The target is a GNAT family N-acetyltransferase from Actinomycetes.

Target sequence: MPQQTTELRTASFADLNARTLHDLLKLRIDVFVVEQNCPYPELDGRDVEPGTRHVWLTDGGAPLAYLRILADPDGVARIGRVVVAPAARGGGHAGRLMTAALEVVGNRQCVLDAQSHLVAFYTRHGFTVSGPEYVEDGIPHTPMRREAIDG

Starting minibinder sequence: GPSEEEVREATREALRLIKEDENLKKFFNRFFDPGIYEDIDKWTEDEIKSFWRGAMRVVDERIDELDEESRETYEKIKKIIEAIQ

This is the structural model for those sequences.
């Protein structure tokens, strides 16, 4: 059976066309708001920051998986909004996205807030626990950090 | 202790039980990120065990949110997962 060809895409907000932006936000909303029933302000204003990078996988159609890299103060990158389309689950896309995202992050220190049951997934990608667990919406979260790479 | 394949088979069975119980499936989809963990049978043994410990903590604290049928399903899952810890 031939392997499905998937491509990594990366863009700033300024370089996204309206259709692509719509499709990426639809994926986030369909999963985080609709499927996860989490009525959070999913559009937090940071998608449009000049330093934000949108990273997704596609096979030419709708996005299969997505994450966002924010530019926090002091040169720190922040990964969030890690999502895989329901139809694309089981294909290892979250891991592929993380590997690609860390290439975009480069040598910068990188942070994220993991749901605590997923700490092992992020540890595989070089993150370590960086602070105490906290509860948000009844789910434990663990702050994690990947140290800057001195070159 | 259990072999790496036994851990993977137990995980596949637990995921199947979740998928077949609509209330429990919705619970897992809501509180745990299915896009990250649905390929969990490809993770290392230690990563799989860590996931289940974290997930079972959340379910145990919210057991009253499950209907009786889903609580019974979850108890089967707990036995499966405890056997491979």
């Amino acid at each position: 059976m031939p392997q499905q060809t998937t491509e990594l895409r990366t863009a700033s907000f300024a370089d996204l066309n309206a259709r692509t932006l719509h499709d990426l936000l639809k994926l986030r909303i369909d999963v985080f708001v609709v499927e996860q029933n989490c009525p959070y302000p999913e559009l937090d204003g940071r998608d449009v920051e000049p330093g934000t990078r949108h990273v997704w996988l596609t096979d030419g159609g709708a996005p299969l998986a997505y994450l966002r890299i924010l530019a926090d103060p002091d040169g720190v990158a922040r990964i969030g909004r890690v999502v895989v389309a329901p139809a694309a689950r089981g294909g290892g896309h979250a891991g592929r996205l993380m590997t690609a995202a860390l290439e975009v992050v480069g040598n910068r220190q990188c942070v994220l807030d993991a749901q605590s049951h997923l700490v092992a997934f992020y540890t595989r990608h070089g993150f370590t626990v960086s602070g105490p667990e906290y509860v948000e919406d009844g789910i434990p979260h663990t702050p994690m950090r990947r140290e800057a790479i001195d070159g | 202790g259990p072999s790496e394949e036994e851990v993977r088979e137990a995980t596949r069975e637990a995921l199947r039980l979740i998928k077949e119980d609509e209330n429990l499936k919705k619970f897992f989809n809501r509180f745990f990120d299915p896009g990250i963990y649905e390929d969990i049978d490809k993770w290392t043994e230690d990563e799989i065990k860590s996931f289940w410990r974290g997930a079972m903590r959340v379910v145990d604290e919210r057991i009253d949110e499950l209907d009786e049928e889903s609580r019974e399903t979850y108890e089967k899952i707990k036995k499966i997962i405890e056997a491979i810890q």

All structures and mutation effects described here were predicted by computation, and none was measured in an experiment.

## Variant 1: F32Y

The mutation F32Y made the modelled interaction weaker than that of the starting design, which remained the reference. Binder F32, in the loop after helix 2, had rested against target H117. Tyrosine adds only a hydroxyl, yet the variant could not be placed reliably on the target. The site may have lacked room or a partner for a polar group at the ring's tip.

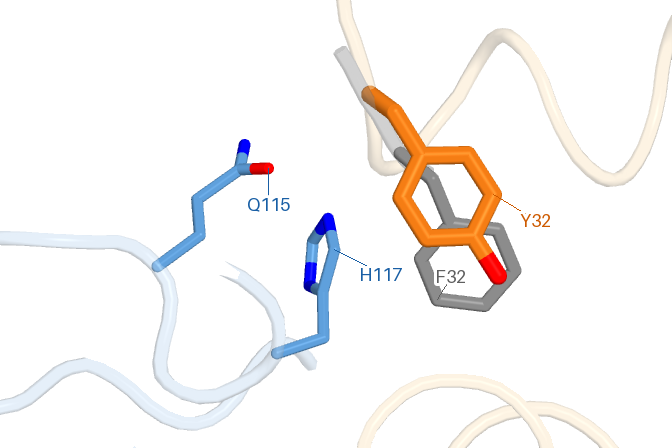
F32Y overlaid on the reference pose near target Q115 and H117, with the old side chain in gray, the new one in orange and target residues in blue. Each close-up shows one of several predicted models, with close polar atoms joined by dashes; the text follows the consensus of the predictions, so the two can differ.

## Variant 2: D39L/S50P/R57N

With D39L/S50P/R57N, the design was far less likely to bind, by the model. In the binder, D39 on helix 3 had made no stable contact, while on helix 4, S50 had grazed target A120 and R57 had formed a salt bridge with target E133. The variant had no dependable binding mode. Proline tends to break helices and asparagine cannot form a salt bridge, but no single cause was isolated.

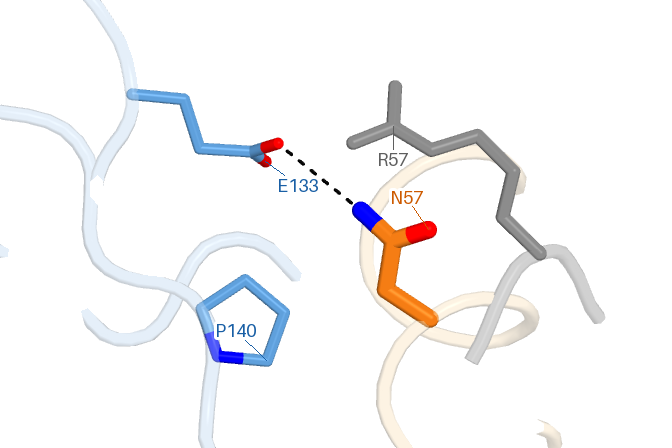
R57N shown with target E133 and P140.

## Variant 3: E38D/E47S

E38D/E47S greatly weakened the modelled interaction. Binder E38 on helix 3 had lain against target R89, and binder E47 on helix 4 had touched target A120 and paired with the positive charge of target R124. With both side chains shortened, no convincing complex emerged. Aspartate keeps the charge with less reach, whereas serine gives up both, so either mutation could have contributed.

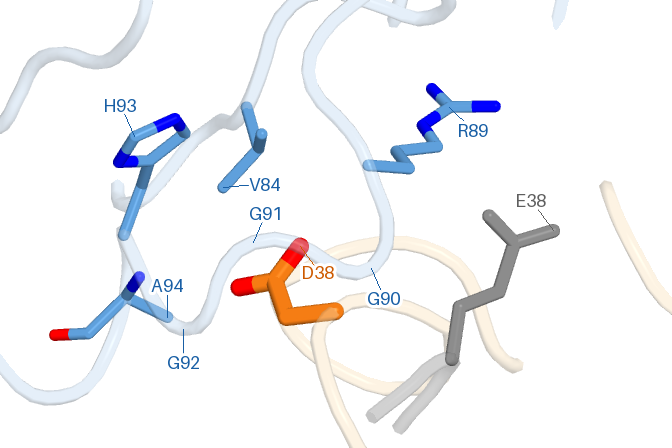
E38D overlaid on the reference pose, with target V84 and the stretch from R89 to A94.

## Variant 4: E47Y

E47Y alone left the design much less likely to bind, by the model. It replaced the binder glutamate that met target A120 and R124 with a large neutral ring, and the binder's placement became uncertain. Both serine and tyrosine at this position remove the salt bridge to target R124, which suggests that the charge mattered, although the ring's bulk may also have interfered.

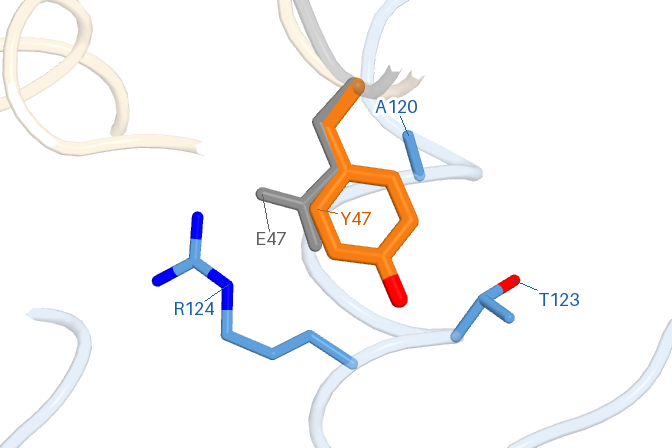
E47Y superimposed on the reference pose beside target A120, T123 and R124.

## Variant 5: F32G/E38G

The modelled interaction became far weaker with F32G/E38G. These mutations removed the binder side chains that had met target H117 and R89, respectively, and the prediction gave no trustworthy arrangement of the two proteins. Glycine also makes a backbone more flexible, so a looser loop or helix 3 may have compounded the lost packing.

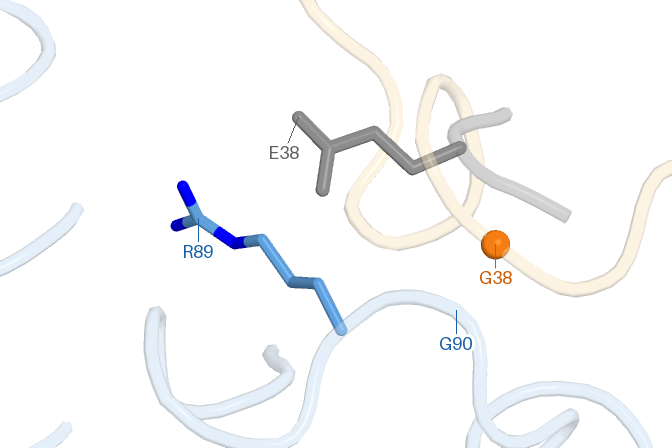
E38G overlaid on the reference pose near target R89 and G90.

## Variant 6: S50E

S50E made the modelled interaction much stronger, and this variant became the reference. Binder S50 had only brushed target A120, and the glutamate held no consistent contact, so local interactions did not explain the gain.

Elsewhere, the backbone of binder D33 gained a hydrogen bond to target Q115, binder D39 bonded to the backbone of target G90, and binder I36 exchanged target V82 for Y122. Binder R30 lost touch with target N37, and binder R62 lost its bond to the backbone of target D137. Glutamate suits helices better than serine does and may have acted indirectly, by steadying helix 4 or changing how the binder sat.

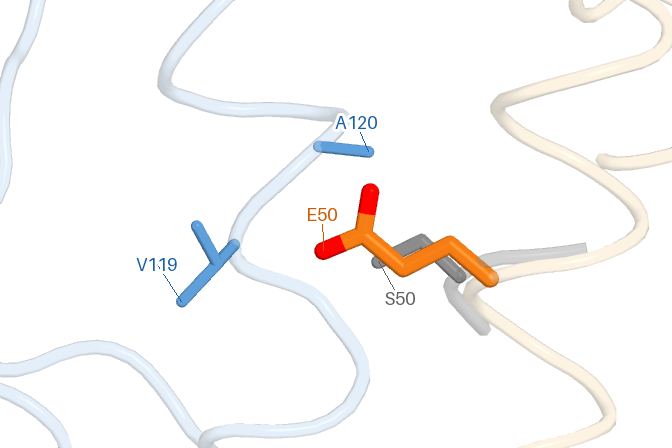
S50E shown with target V119 and A120.

## Variant 7: E38D

Added to the new reference, E38D made the design less likely to bind, by the model, and was dropped. The shorter side chain left target R89, settled against target G90 and hydrogen bonded to the backbone of target G90 and G91. Binder R30 regained target N37, and binder D33 picked up target Q36 and L118.

However, the contacts that had arrived with S50E disappeared: binder D33, I36 and D39 lost their links to target Q115, Y122 and G90. The new aspartate may have competed with its neighbour D39 for the same stretch of target backbone.

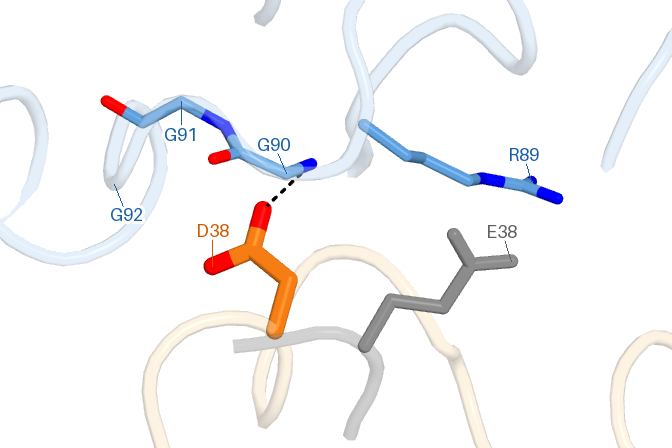
E38D beside target R89, G90, G91 and G92.

## Variant 8: F31L/D33N

F31L/D33N strengthened the modelled interaction, and both mutations joined S50E in the reference. At the end of binder helix 2, L31 kept the packing that phenylalanine had made with target I139 and added a backbone hydrogen bond to target Q115. In the following loop, N33 retained its own backbone bond to target Q115 and gained a bond to the backbone of target V82. Binder I36 returned from target Y122 to V82.

Unlike a charged aspartate, asparagine can donate a hydrogen bond to a backbone carbonyl, and the smaller leucine may have let the main chain approach more closely. Neither mutation was tested alone, so the gain belonged to the pair.

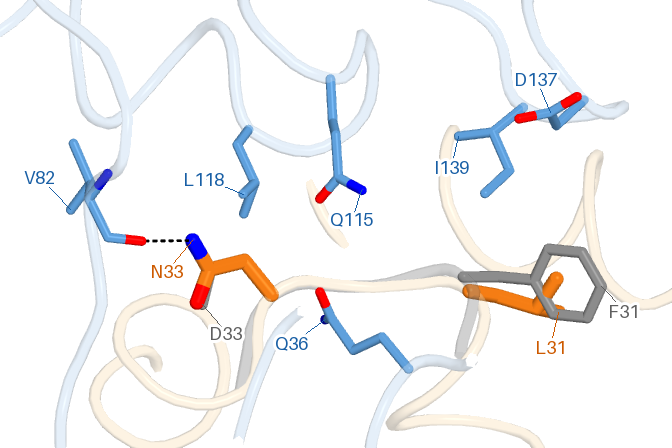
F31L/D33N with target Q36, V82, Q115, L118, D137 and I139.

## Variant 9: Y37H/K42E/T44S

By the model, Y37H/K42E/T44S was less likely to bind than the reference. Binder position 37 skimmed target L118 with either ring, and position 44 had no lasting contact before or after. The visible change was on helix 3, where K42 had hydrogen bonded to the backbone of target G90 and glutamate found no partner. Losing lysine's donor group is a plausible cause, though the other mutations were not ruled out.

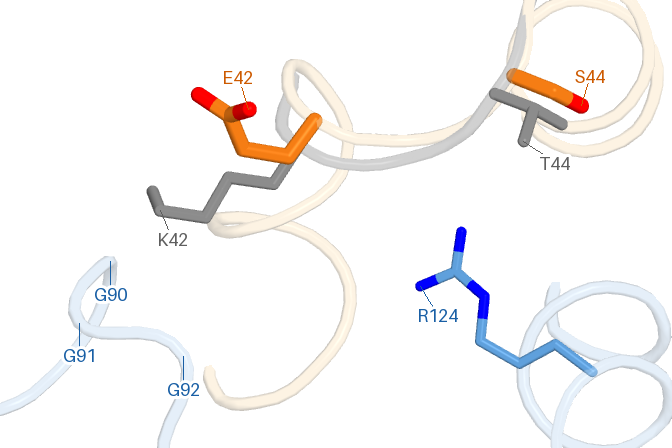
K42E/T44S with target G90, G91, G92 and R124.

## Variant 10: I36H

I36H produced a much weaker modelled interaction. Binder I36 on helix 3 had occupied a hydrophobic patch formed by target V82, L118 and F121. Histidine kept these neighbours and also touched and hydrogen bonded to target Y122. New contacts appeared from binder N33 to target Q36 and L118, and from binder E38 to target G90.

Meanwhile, binder L31 and N33 lost their backbone bonds to target Q115, and N33 lost its bond to target V82. A polar ring in this greasy patch probably displaced the adjacent loop, at a cost the new contacts did not repay.

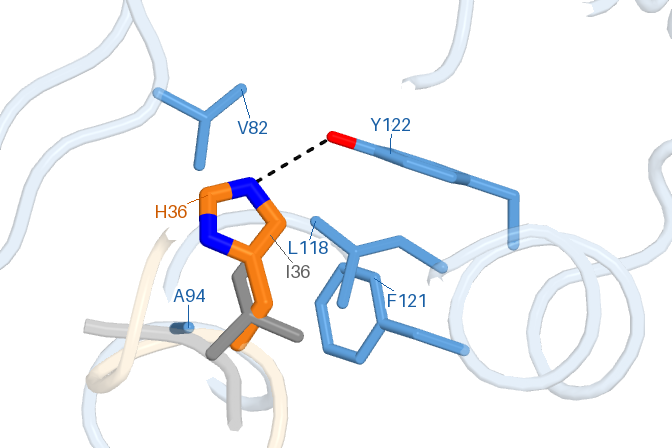
I36H among target V82, A94, L118, F121 and Y122.

## Variant 11: L31V/F32G/A55I

The combination L31V/F32G/A55I weakened the modelled interaction. Binder V31 still reached target I139 but lacked the backbone bond to target Q115. Binder G32 preserved a backbone bond to target Q36 while losing the ring contact with target H117. On helix 4, I55 pressed against that histidine, which alanine had hardly reached. This added packing apparently could not make up for the losses around the loop.

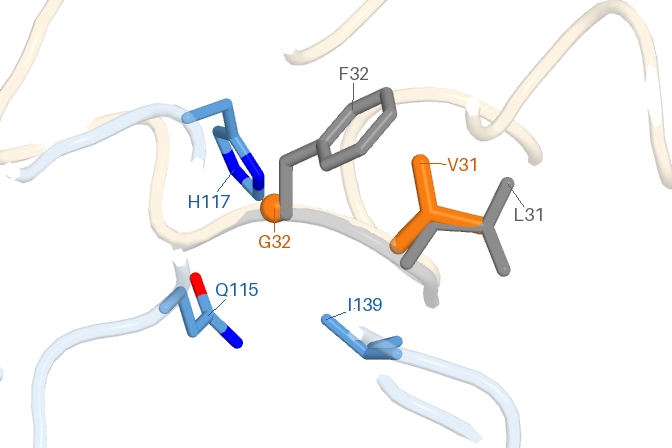
L31V/F32G near target Q115, H117 and I139.

## Variant 12: T11G

T11G left the modelled interaction essentially unchanged and was not kept. Position 11 lies on binder helix 1, where neither residue engaged the target. Binder K42 gained a contact with target G92 and binder E50 a bond to the backbone of target A120, while binder N33 lost its backbone bond to target Q115. These distant shifts may have cancelled out or simply reflected variation between predictions.

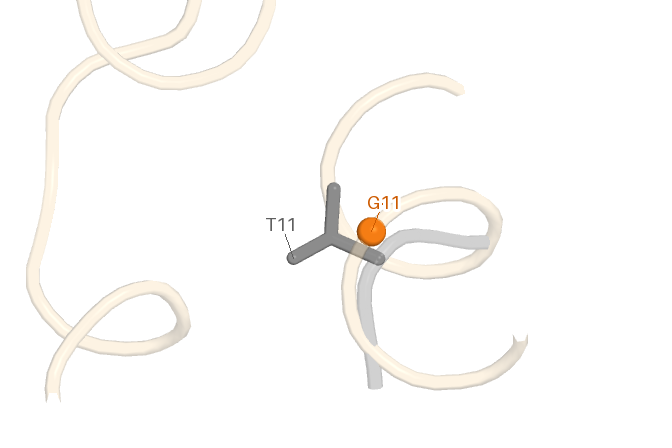
T11G, with no target residue near enough to be drawn.

## Variant 13: R30Y/P34D/F51Q

R30Y/P34D/F51Q made binding far less likely, by the model. In the reference, binder R30 on helix 2 had contacted target Q36, binder P34 on helix 3 had met target R89, and binder F51 on helix 4 had covered target H117 and L118. No reliable complex was predicted for the variant. Replacing nonpolar proline and phenylalanine with polar residues may have undone their packing, but the individual effects could not be separated.

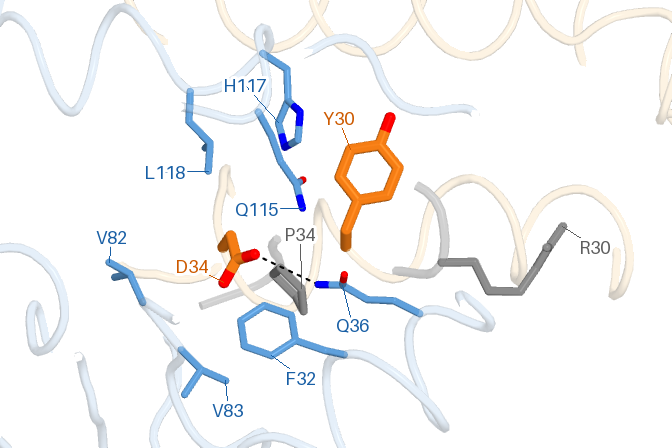
R30Y/P34D with the target's F32, Q36, V82, V83, Q115, H117 and L118.

## Variant 14: P34Q/F51Y/A55S

With P34Q/F51Y/A55S, the modelled interaction weakened sharply. Binder Y51 maintained the contacts with target H117 and L118, and binder S55 made fuller contact with target H117 than alanine had. Binder Q34 lost proline's contact with target R89, and the backbones of binder L31 and N33 no longer bonded to target Q115. Proline's rigidity at the start of helix 3 may have held the preceding loop in shape, although the added hydroxyls could also have disturbed it.

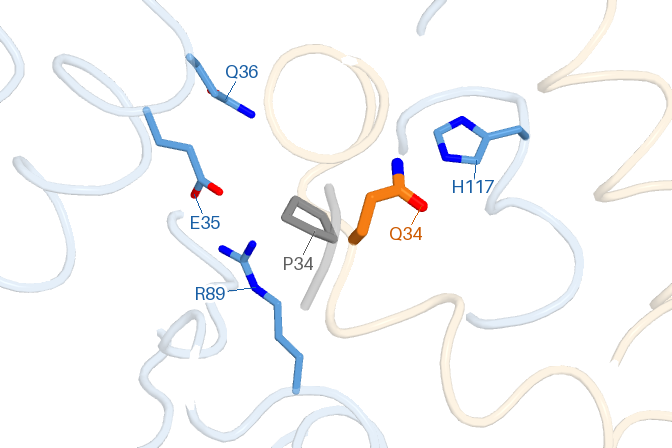
P34Q shown with target E35, Q36, R89 and H117.

## Variant 15: E38A/E50H/M56I

E38A/E50H/M56I was more likely to bind, by the model, and became the reference. Binder E50, which by this stage rested on target A120, gave way to a histidine that spanned target H117, V119 and A120. Binder A38 still met target R89, showing that this contact needed no negative charge. Position 56 on helix 4 had no regular target contact as either methionine or isoleucine.

The broader packing of the histidine ring is the most visible explanation. Still, alanine favors helices and isoleucine could have altered the binder's internal packing, so the gain could not be assigned to one mutation.

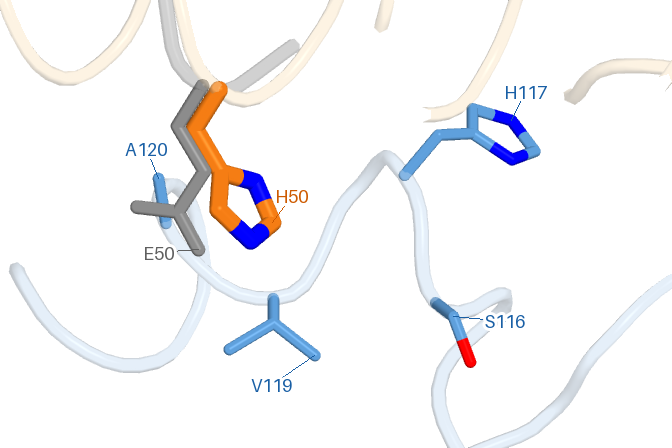
E50H beside target S116, H117, V119 and A120.

## Variant 16: W43F

The modelled interaction got weaker with W43F. In the loop between binder helices 3 and 4, both tryptophan and phenylalanine lay against target F121 and R124, so no lost partner accounted for the result. Tryptophan's larger ring system probably covered the aromatic ring and the flat arginine group more completely.

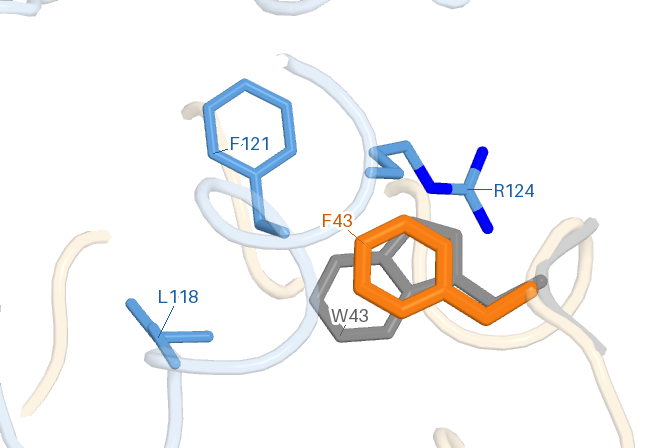
W43F with target L118, F121 and R124.

## Variant 17: A38D/W43F/R62F

A38D/W43F/R62F lowered the likelihood of binding, by the model. Binder D38 stayed against target R89, and binder F43 against target F121 and R124. On helix 4, R62 had again been bonded to the backbone of target D137 in the reference, whereas phenylalanine, whose side chain has no donor, leaned on target G138. Aspartate at 38 and phenylalanine at 43 had each been unfavorable alone, so the effect of R62F remained unclear.

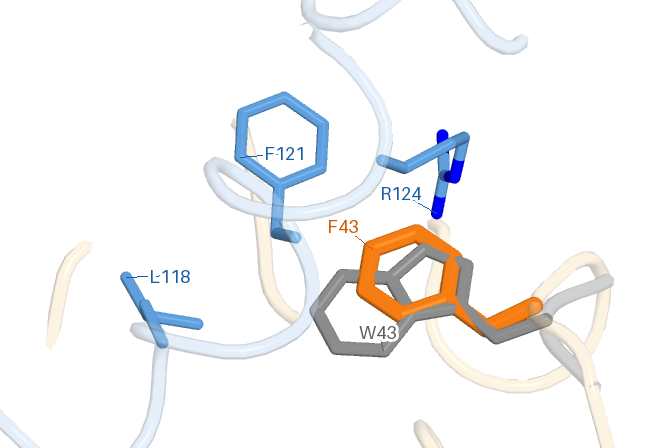
The W43F mutation of this variant near target L118, F121 and R124.

## Variant 18: A38S

A38S was about as likely to bind as the reference, by the model, and alanine was retained. Binder S38 kept the contact with target R89 and added a hydrogen bond to the backbone of target G90. Such a bond may gain little, because both partners must give up bonds to water to form it.

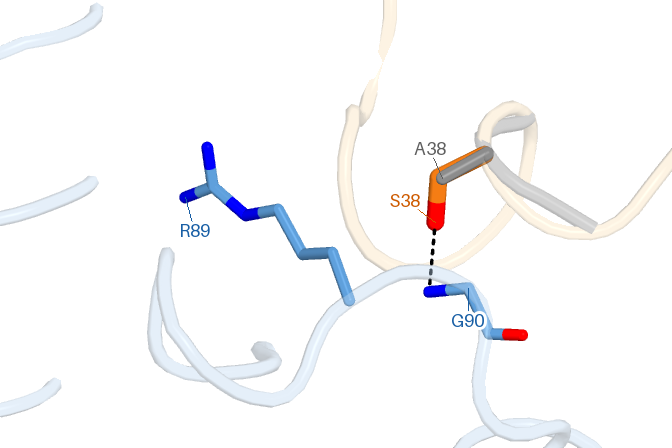
A38S beside target R89 and G90.

## The resulting design

The best design overall was variant 15, which differed from the start by F31L/D33N/E38A/S50H/M56I. Its modelled interaction was far stronger than that of the starting design, and its interface was predicted with confidence.

Final sequence: GPSEEEVREATREALRLIKEDENLKKFFNRLFNPGIYADIDKWTEDEIKHFWRGAIRVVDERIDELDEESRETYEKIKKIIEAIQ

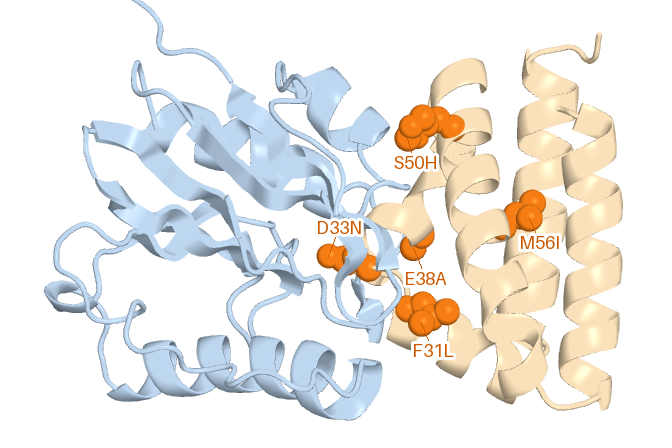
The whole final complex, with the target in pale blue, the binder in pale orange and the side chains that differ from the start as orange spheres.

## What the predictions favor for this target

The predictions favored a nonpolar centre, with aliphatic binder I36 against target V82, L118 and F121. Around it sat binder rings: F32 on target H117, F51 on target H117 and L118, H50 across target H117, V119 and A120, and the large W43 on target F121 and R124. Single mutations supported the choices at 32, 36 and 43, while the evidence for H50 and F51 came from combinations.

They also favored a binder backbone able to hydrogen bond to target Q115, seen with leucine at 31, asparagine at 33 and proline at 34. Acidic binder E47 paired with target R124, and binder D39 and K42 supplied an acceptor and a donor to the target backbone around G90. Small alanine or serine sufficed at binder position 38.

By the model, the changes to avoid were histidine at 36, tyrosine at 32 or 47, a smaller ring at 43 and aspartate at 38. Combinations that put glycine at 32 or proline into helix 4 also fared poorly. New hydrogen bonds were no guarantee of a stronger predicted interaction, especially when they came at the expense of those to target Q115.